# A minibinder against the Serratia osmolarity response regulator

The target is the osmolarity response regulator from Serratia.

Target sequence: MIYRADEASAGSRYCVELIEIRPTNVDDERLSIAVLDDSHQAADELAKYLNSRGFNAVAFYDVPAFKQALSRSLFDGYVVDWLIGQETSEQCIEAIRASDNPDAPVLVLTGQLGTGLRESEIAKAMRDYDVLGPYEKPVRLHVIEAALQRCFNL

Starting binder: NLEEYYENKAKEAYLRFVKEIEKGDLSAEEARKLFREILKEMKSYTKMAKNARYYSKKFRQAYLEYKEWKASQ

Modelled complex:
């Protein structure tokens, strides 16, 4: 997909014809969901489930790949595990809030509720970053689906 | 009916965006600002009409294509 500025009419630097001749088969009204979890199995399982339920979900397993995708893609919503490797997903949530779609809903999953310290940390993040949850693992996948549906009035 | 009304609003918002970026003069920052303004508007239309999502998708694709084009300049 290449824009060819040399095809622009006089007075235009950006070819309108390339935009207009783009296939109108933007066929999918499915919402784009990014899933971030350093467990490949967990990320893939959730993404596969959401895709079977009418979303367009993409799995990410590490922070660098996730941040790179934010600069090149638009996601309608996010489901992120609170811990990615040895760090919280706080920097990922900050990147979401600085992205081109900063108001997107972010659902946070956790496997460590009940420690007290983790609960306080997550509660702070919910206040500071306007995130939803937390959803304690193991969480049934239809619960995540329902939460996403509520965010989008589905 | 209301659904047709909001679908048309989404189409109009998409076409307004295209009209602004077709000039090729917007910086990446200016295009991002315009995109964010229209995105808020689009979100309200897609909540009111399912068929508005078609134009919301075209709008987002147009932004991503423009963003990529500007980065290549």
């Amino acid at each position: 997909m290449i824009y060819r500025a040399d095809e622009a009419s006089a007075g235009s630097r950006y070819c309108v014809e390339l935009i207009e001749i783009r296939p109108t088969n933007v066929d999918d009204e499915r919402l784009s969901i990014a899933v971030l979890d350093d467990s490949h199995q967990a990320a893939d399982e959730l993404a596969k489930y959401l895709n079977s339920r009418g979303f367009n979900a993409v799995a990410f397993y590490d922070v660098p790949a996730f941040k790179q995708a934010l600069s090149r893609s638009l996601f309608d919503g996010y489901v992120v595990d609170w811990l990615i490797g040895q760090e919280t997903s706080e920097q990922c949530i900050e990147a979401i809030r600085a992205s081109d779609n900063p108001d997107a809903p972010v659902l946070v999953l956790t496997g460590q509720l009940g420690t007290g310290l983790r609960e306080s940390e997550i509660a702070k993040a919910m206040r500071d970053y306007d995130v939803l949850g937390p959803y304690e693992k193991p969480v049934r996948l239809h619960v995540i689906e329902a939460a996403l549906q509520r965010c989008f009035n589905l | 009916n209301l659904e047709e009304y909001y679908e048309n609003k989404a189409k109009e918002a998409y076409l307004r965006f295209v009209k602004e970026i077709e000039k090729g003069d917007l910086s990446a920052e200016e295009a991002r600002k315009l995109f964010r303004e229209i995105l808020k508007e689009m979100k309200s239309y897609t909540k009111m009409a399912k068929n508005a999502r078609y134009y919301s998708k075209k709008f987002r694709q147009a932004y991503l294509e423009y963003k990529e084009w500007k980065a290549s300049q």

All structures and binding effects described here are computed predictions, not measurements.

## Around target Leu74 and Asp100

Each binder mutant is compared with the template, the best design so far, initially the starting sequence. Tyr63Glu, in helix 3, is expected to reduce affinity greatly. The tyrosine lies against target Asp100 and hydrogen-bonds to it, whereas the mutant cannot be placed reliably. Glutamate probably both removes packing surface and repels the aspartate.

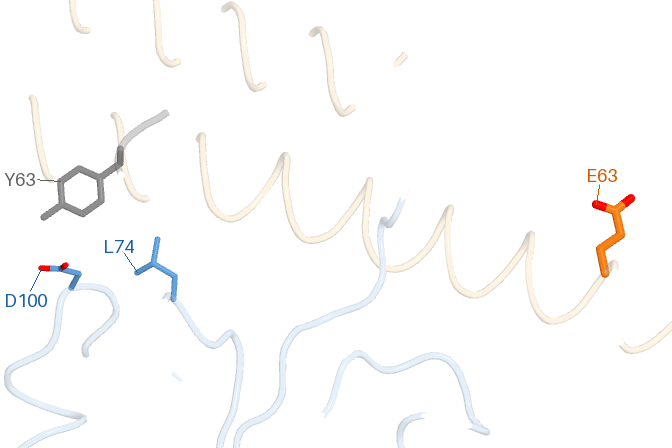
Tyr63Glu overlaid on the template's pose, with the old side chain gray, the new one orange, and target Leu74 and Asp100 blue. Here and below, any dashes link polar atoms that lie close in one sampled model; the text goes by what most predictions agree on, which may be fewer bonds.

With Phe35Asn, in helix 2, predicted binding is much weaker. Phenylalanine covers target Leu74 and Asp100, and no convincing complex emerges with asparagine. A small polar amide is likely a poor substitute for that broad hydrophobic ring.

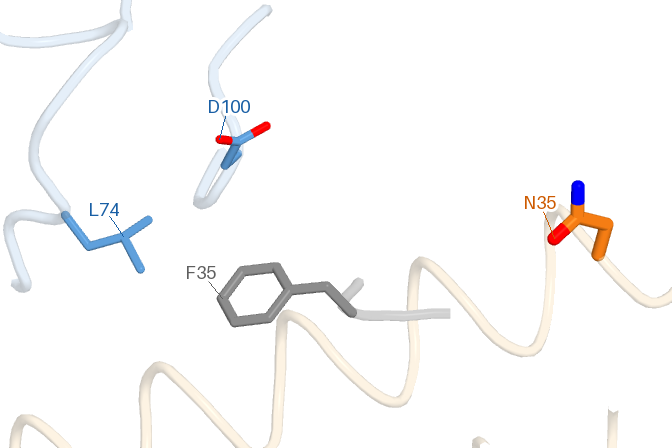
Phe35Asn overlaid on the template's pose, with target Leu74 and Asp100.

## Target Val16 and Glu29, and a binder loop

Glu22Ser, in helix 1, is expected to enhance affinity. Glutamate rests on target Val16, while serine only grazes target Tyr14 and Val16. The binder shifts, bringing its Val18 onto target Leu18 and breaking its Lys67 hydrogen bond to the target's Ser71 backbone. The smaller residue may let the helix settle more favorably. This mutant becomes the template.

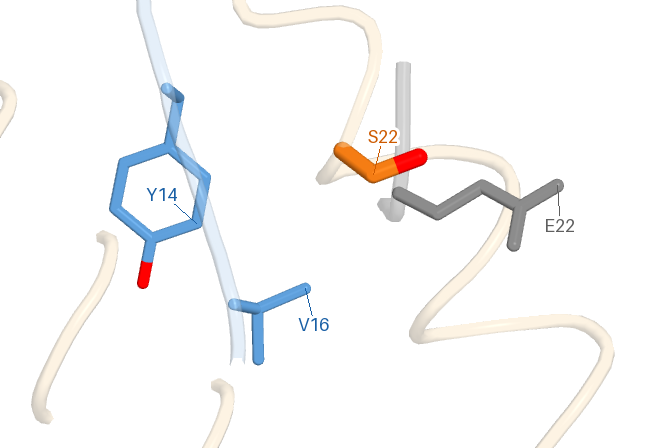
Glu22Ser beside target Tyr14 and Val16.

Lys57His, in helix 3, leaves predicted binding essentially unchanged and is not kept. A salt bridge to target Glu29 gives way to simple packing, while binder Lys67 recovers its bond to target Ser71. The loss and gain may cancel.

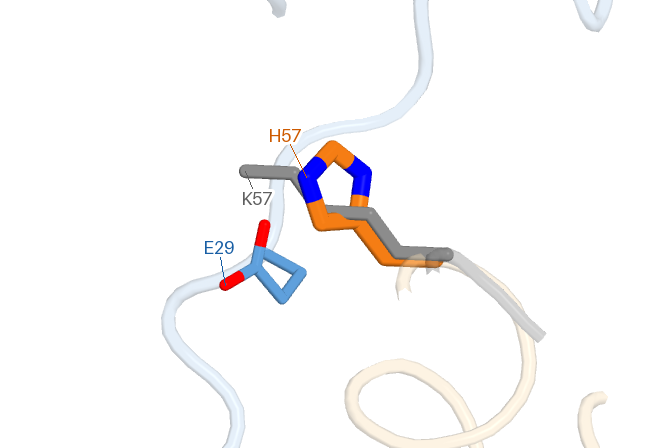
Lys57His beside target Glu29.

Predicted binding is reduced by Gly24Ser. Neither residue at this loop position holds a lasting contact with the target, so the interface offers no explanation. Glycine may allow a backbone turn that is less comfortable for serine.

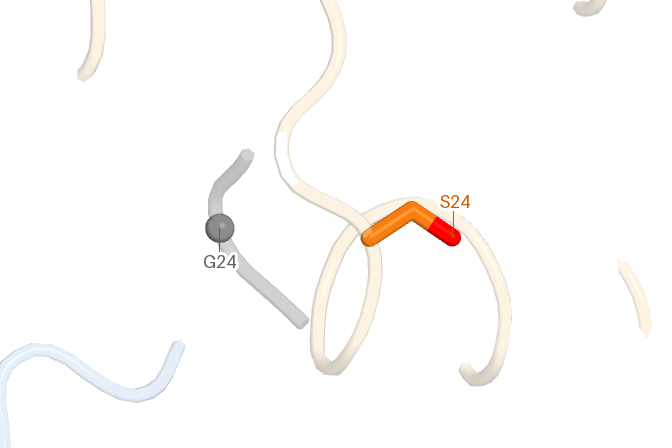
Gly24Ser, with the old binder overlaid on the new pose and no target residue near enough to show.

## Target Tyr14, Ile21 and Leu74

Trp69Ile, in helix 3, weakens predicted binding. Tryptophan spans target Arg13 and Tyr14, but isoleucine reaches only the latter. The binder moves, and although its Lys67 regains the bond to target Ser71, its Val18, Ile21 and Tyr54 leave target Val16, Tyr14 and Pro23, respectively. The large ring appears to help position the whole binder.

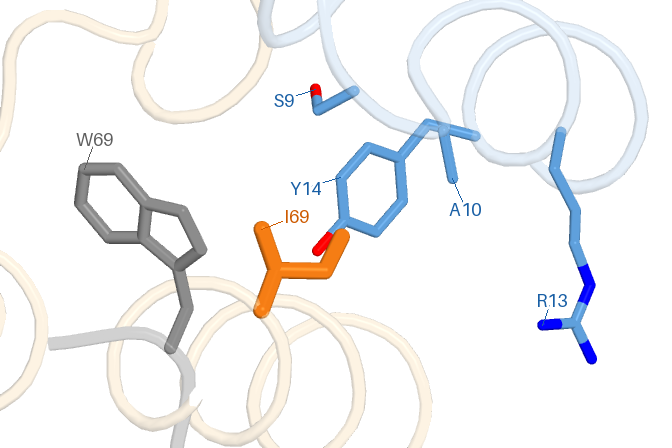
Trp69Ile with target Ser9, Ala10, Arg13 and Tyr14.

For Tyr66Thr, a turn earlier in the helix, predicted binding is sharply reduced. Binder Tyr66 packs against target Tyr14 and also hydrogen-bonds to it through its own backbone. The mutant has no dependable bound model, perhaps because threonine is too short to replace the ring and, being beta-branched, is less suited to a helix.

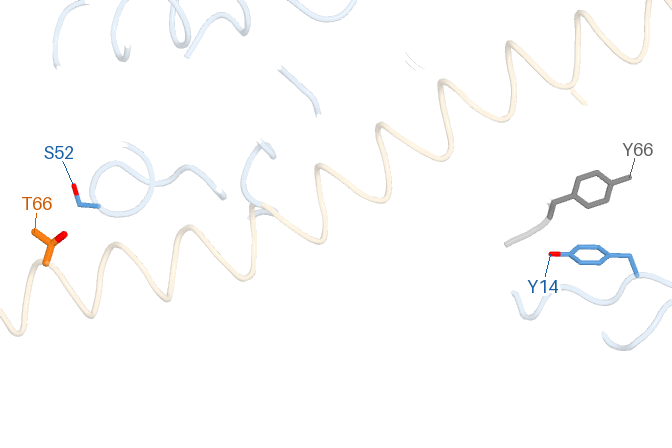
Tyr66Thr overlaid on the template's pose, with target Tyr14 and Ser52.

Lys11Phe, in helix 1, is expected to reduce affinity. Lysine has no persistent partner in this template, while phenylalanine meets target Ile21. That gain does not explain the result, and shows that an added hydrophobic contact need not help.

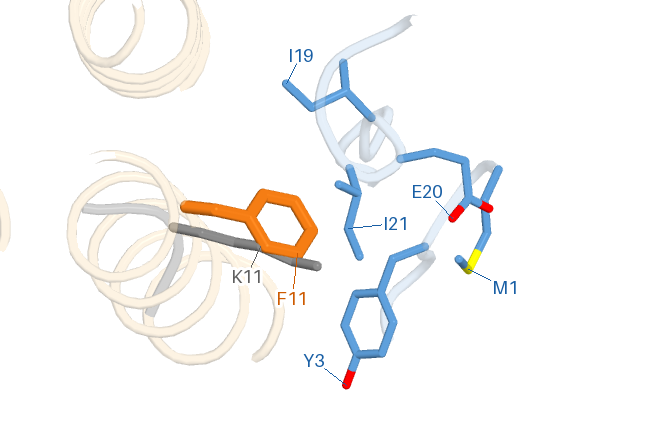
Lys11Phe with target Met1, Tyr3, Ile19, Glu20 and Ile21.

Leu64Asp, in helix 3, makes predicted binding far weaker. Leucine sits against target Ser73 and Leu74, but with aspartate the binder's placement becomes uncertain. Burying a charge against the target's leucine would probably carry a heavy desolvation cost.

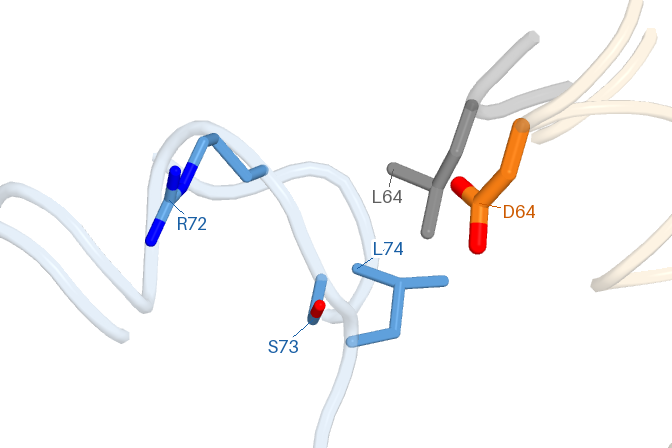
Leu64Asp with target Arg72, Ser73 and Leu74.

With Tyr66Phe, predicted binding is reduced. The ring still meets target Tyr14, but the backbone hydrogen bond disappears. Since the change removes only a side-chain hydroxyl, its effect on that bond is presumably indirect.

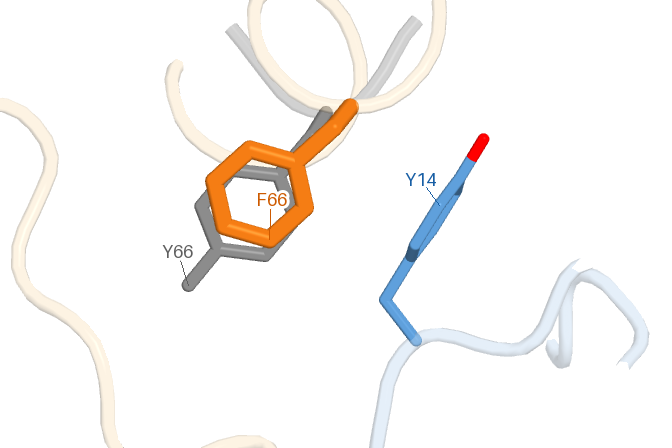
Tyr66Phe beside target Tyr14.

Tyr66Trp is also expected to reduce affinity. Packing against target Tyr14 survives and the backbone bond is again lost, while new hydrogen bonds join binder Lys57 to the target's Asp28 backbone and binder Glu65 to target Tyr14. Both aromatic replacements cost less than threonine, suggesting that a ring matters here and that tyrosine fits best.

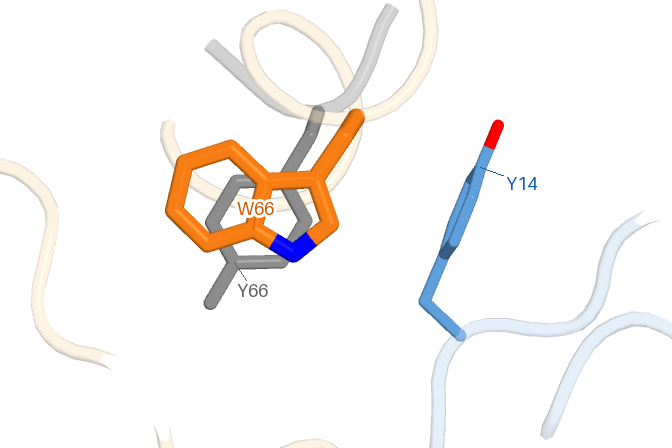
Tyr66Trp beside target Tyr14.

## The target's acidic loops and the stretch from Leu18 to Arg22

Predicted binding is greatly reduced for Lys11Phe + Arg32Asn. In helix 2, Arg32 forms a salt bridge with target Asp100 and hydrogen-bonds to the backbone of target Ala98 and Ser99, while binder Lys11 has no stable partner. The double mutant yields no trustworthy complex. Lys11Phe alone is milder, so the extra loss probably comes from short, neutral asparagine failing to replace the arginine's network.

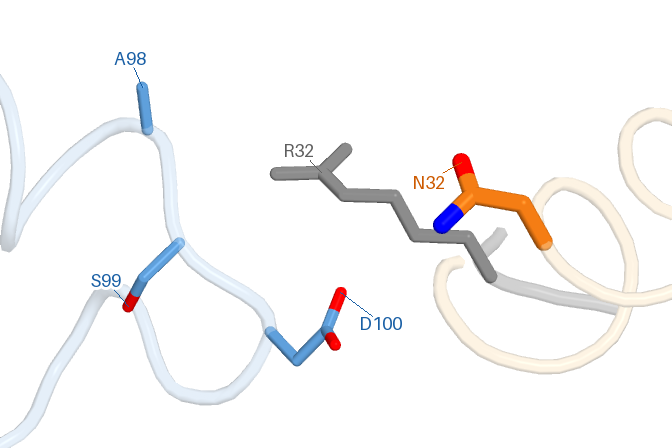
Arg32Asn with target Ala98, Ser99 and Asp100.

Lys50Leu + Glu65Gln, both in helix 3, gives weaker predicted binding. Lys50 packs and pairs its charge with target Asp28, whereas leucine merely brushes target Glu29. Binder position 65 stays marginal, skimming target Tyr14 and, as glutamine, Cys15 too. The lost salt bridge is a plausible cause, but neither change is tested alone.

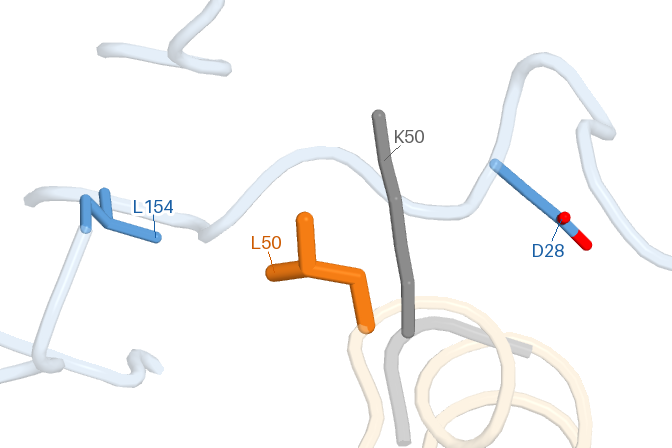
Lys50Leu with target Asp28 and Leu154.

With Leu15Phe, in helix 1, predicted binding is about the same, and the template stays. Leucine touches target Leu18, and phenylalanine extends that contact to target Ile19 and Glu20. The position seems to accept either hydrophobic residue without rewarding extra bulk.

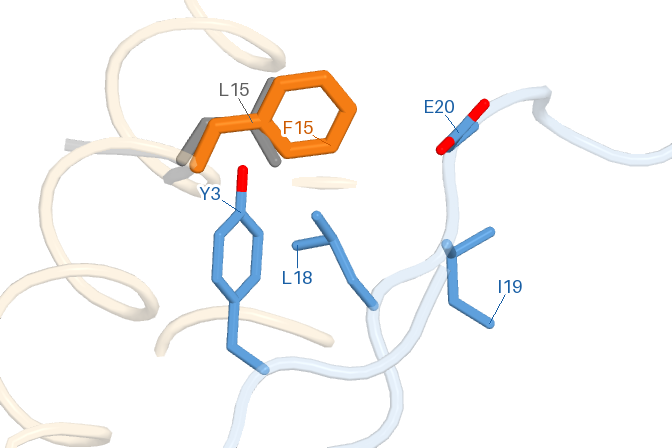
Leu15Phe with target Tyr3, Leu18, Ile19 and Glu20.

Arg60Met, in helix 3, improves predicted binding and is carried forward. Methionine preserves the packing against target Leu74 but gives up a salt bridge to target Asp76. Binder Lys57 takes over that bridge and adds a hydrogen bond to the target's Arg30 backbone. The pair may divide the work better, with a nonpolar chain on the leucine and lysine on the acid.

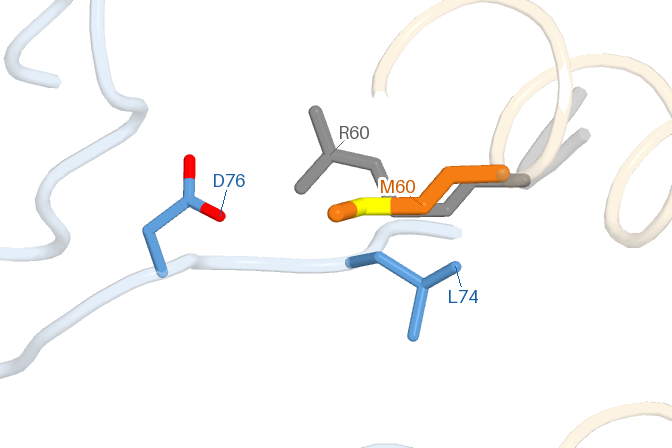
Arg60Met with target Leu74 and Asp76.

For Arg36Tyr + Asn51Gly, predicted binding is stronger, and both changes enter the template. In helix 2, arginine rests on target Pro102; tyrosine keeps that contact and adds packing and a hydrogen bond with target Asp103. Binder position 51, in helix 3, hardly reaches target Arg22 before or after. Aromatic rings often sit well on proline, but the gain cannot be assigned to either change alone.

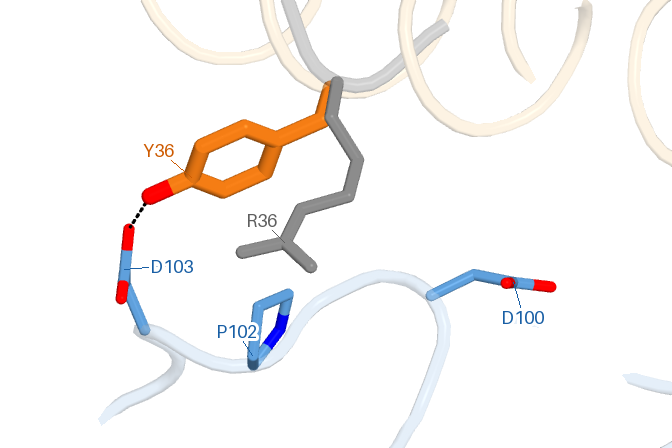
Arg36Tyr with target Asp100, Pro102 and Asp103.

Glu7Gln + Lys58Val is expected to reduce affinity. In helix 1, neutral glutamine loses the salt bridge to target Arg22. In helix 3, valine gives up lysine's packing against target Ile19 and only skims target Arg22. The binder shifts, gaining a backbone hydrogen bond from its Lys47 to target Asn153, while its Lys11 leaves target Glu20 and its Tyr14 loses a bond to target Glu17. Lost charge and shorter reach could each contribute.

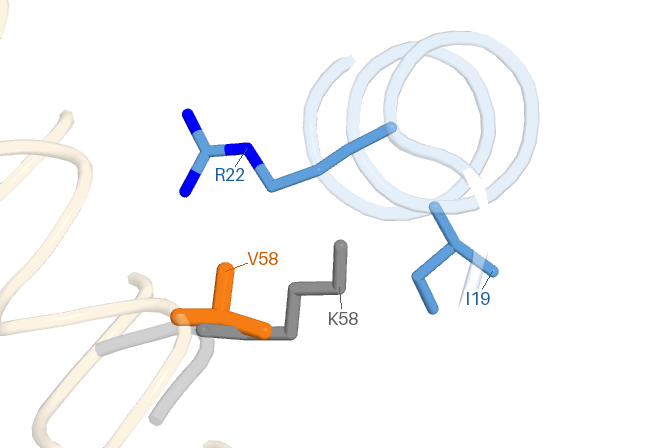
Lys58Val with target Ile19 and Arg22.

## The whole interface

The best design carries Glu22Ser + Arg36Tyr + Asn51Gly + Arg60Met. Its predicted binding is far stronger than the starting binder's, and its interface is modelled with confidence.

Final sequence: NLEEYYENKAKEAYLRFVKEISKGDLSAEEARKLFYEILKEMKSYTKMAKGARYYSKKFMQAYLEYKEWKASQ

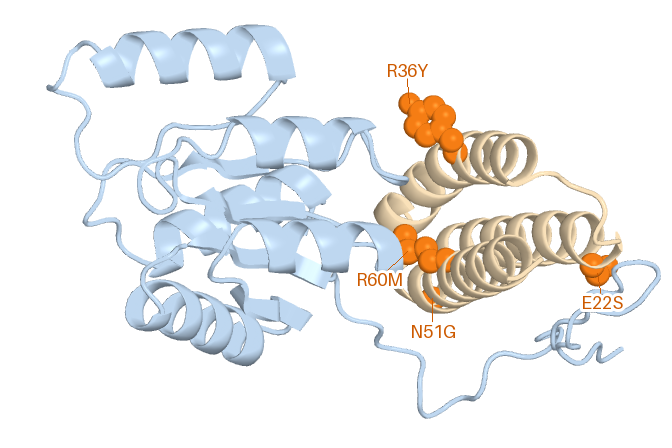
The final complex, with the target pale blue, the binder pale orange and side chains that differ from the start as orange spheres.

The predictions favor a binder that covers target Leu74 with hydrophobic side chains, supplied here by Phe35, Met60 and Leu64. Target Asp100 is met by hydrogen-bond donors and positive charge from binder Arg32, Tyr63 and Lys67. Around target Tyr14, large aromatics are preferred, with tyrosine at binder position 66 and tryptophan at 69.

Elsewhere, the models favor small serine over glutamate at binder position 22, glycine at 24, and Tyr36 with Gly51 as a pair. They also support complementary charges, with binder Lys57 near target Asp76 and, less certainly because the evidence comes from double mutants, binder Glu7 and Lys50 retained.

The main things to avoid are acids at binder positions 63 and 64, and short polar residues at 32, 35 and 66. Extra aromatic surface at 11 or 15 brings no predicted gain, so a new contact alone is not a reason to keep a change.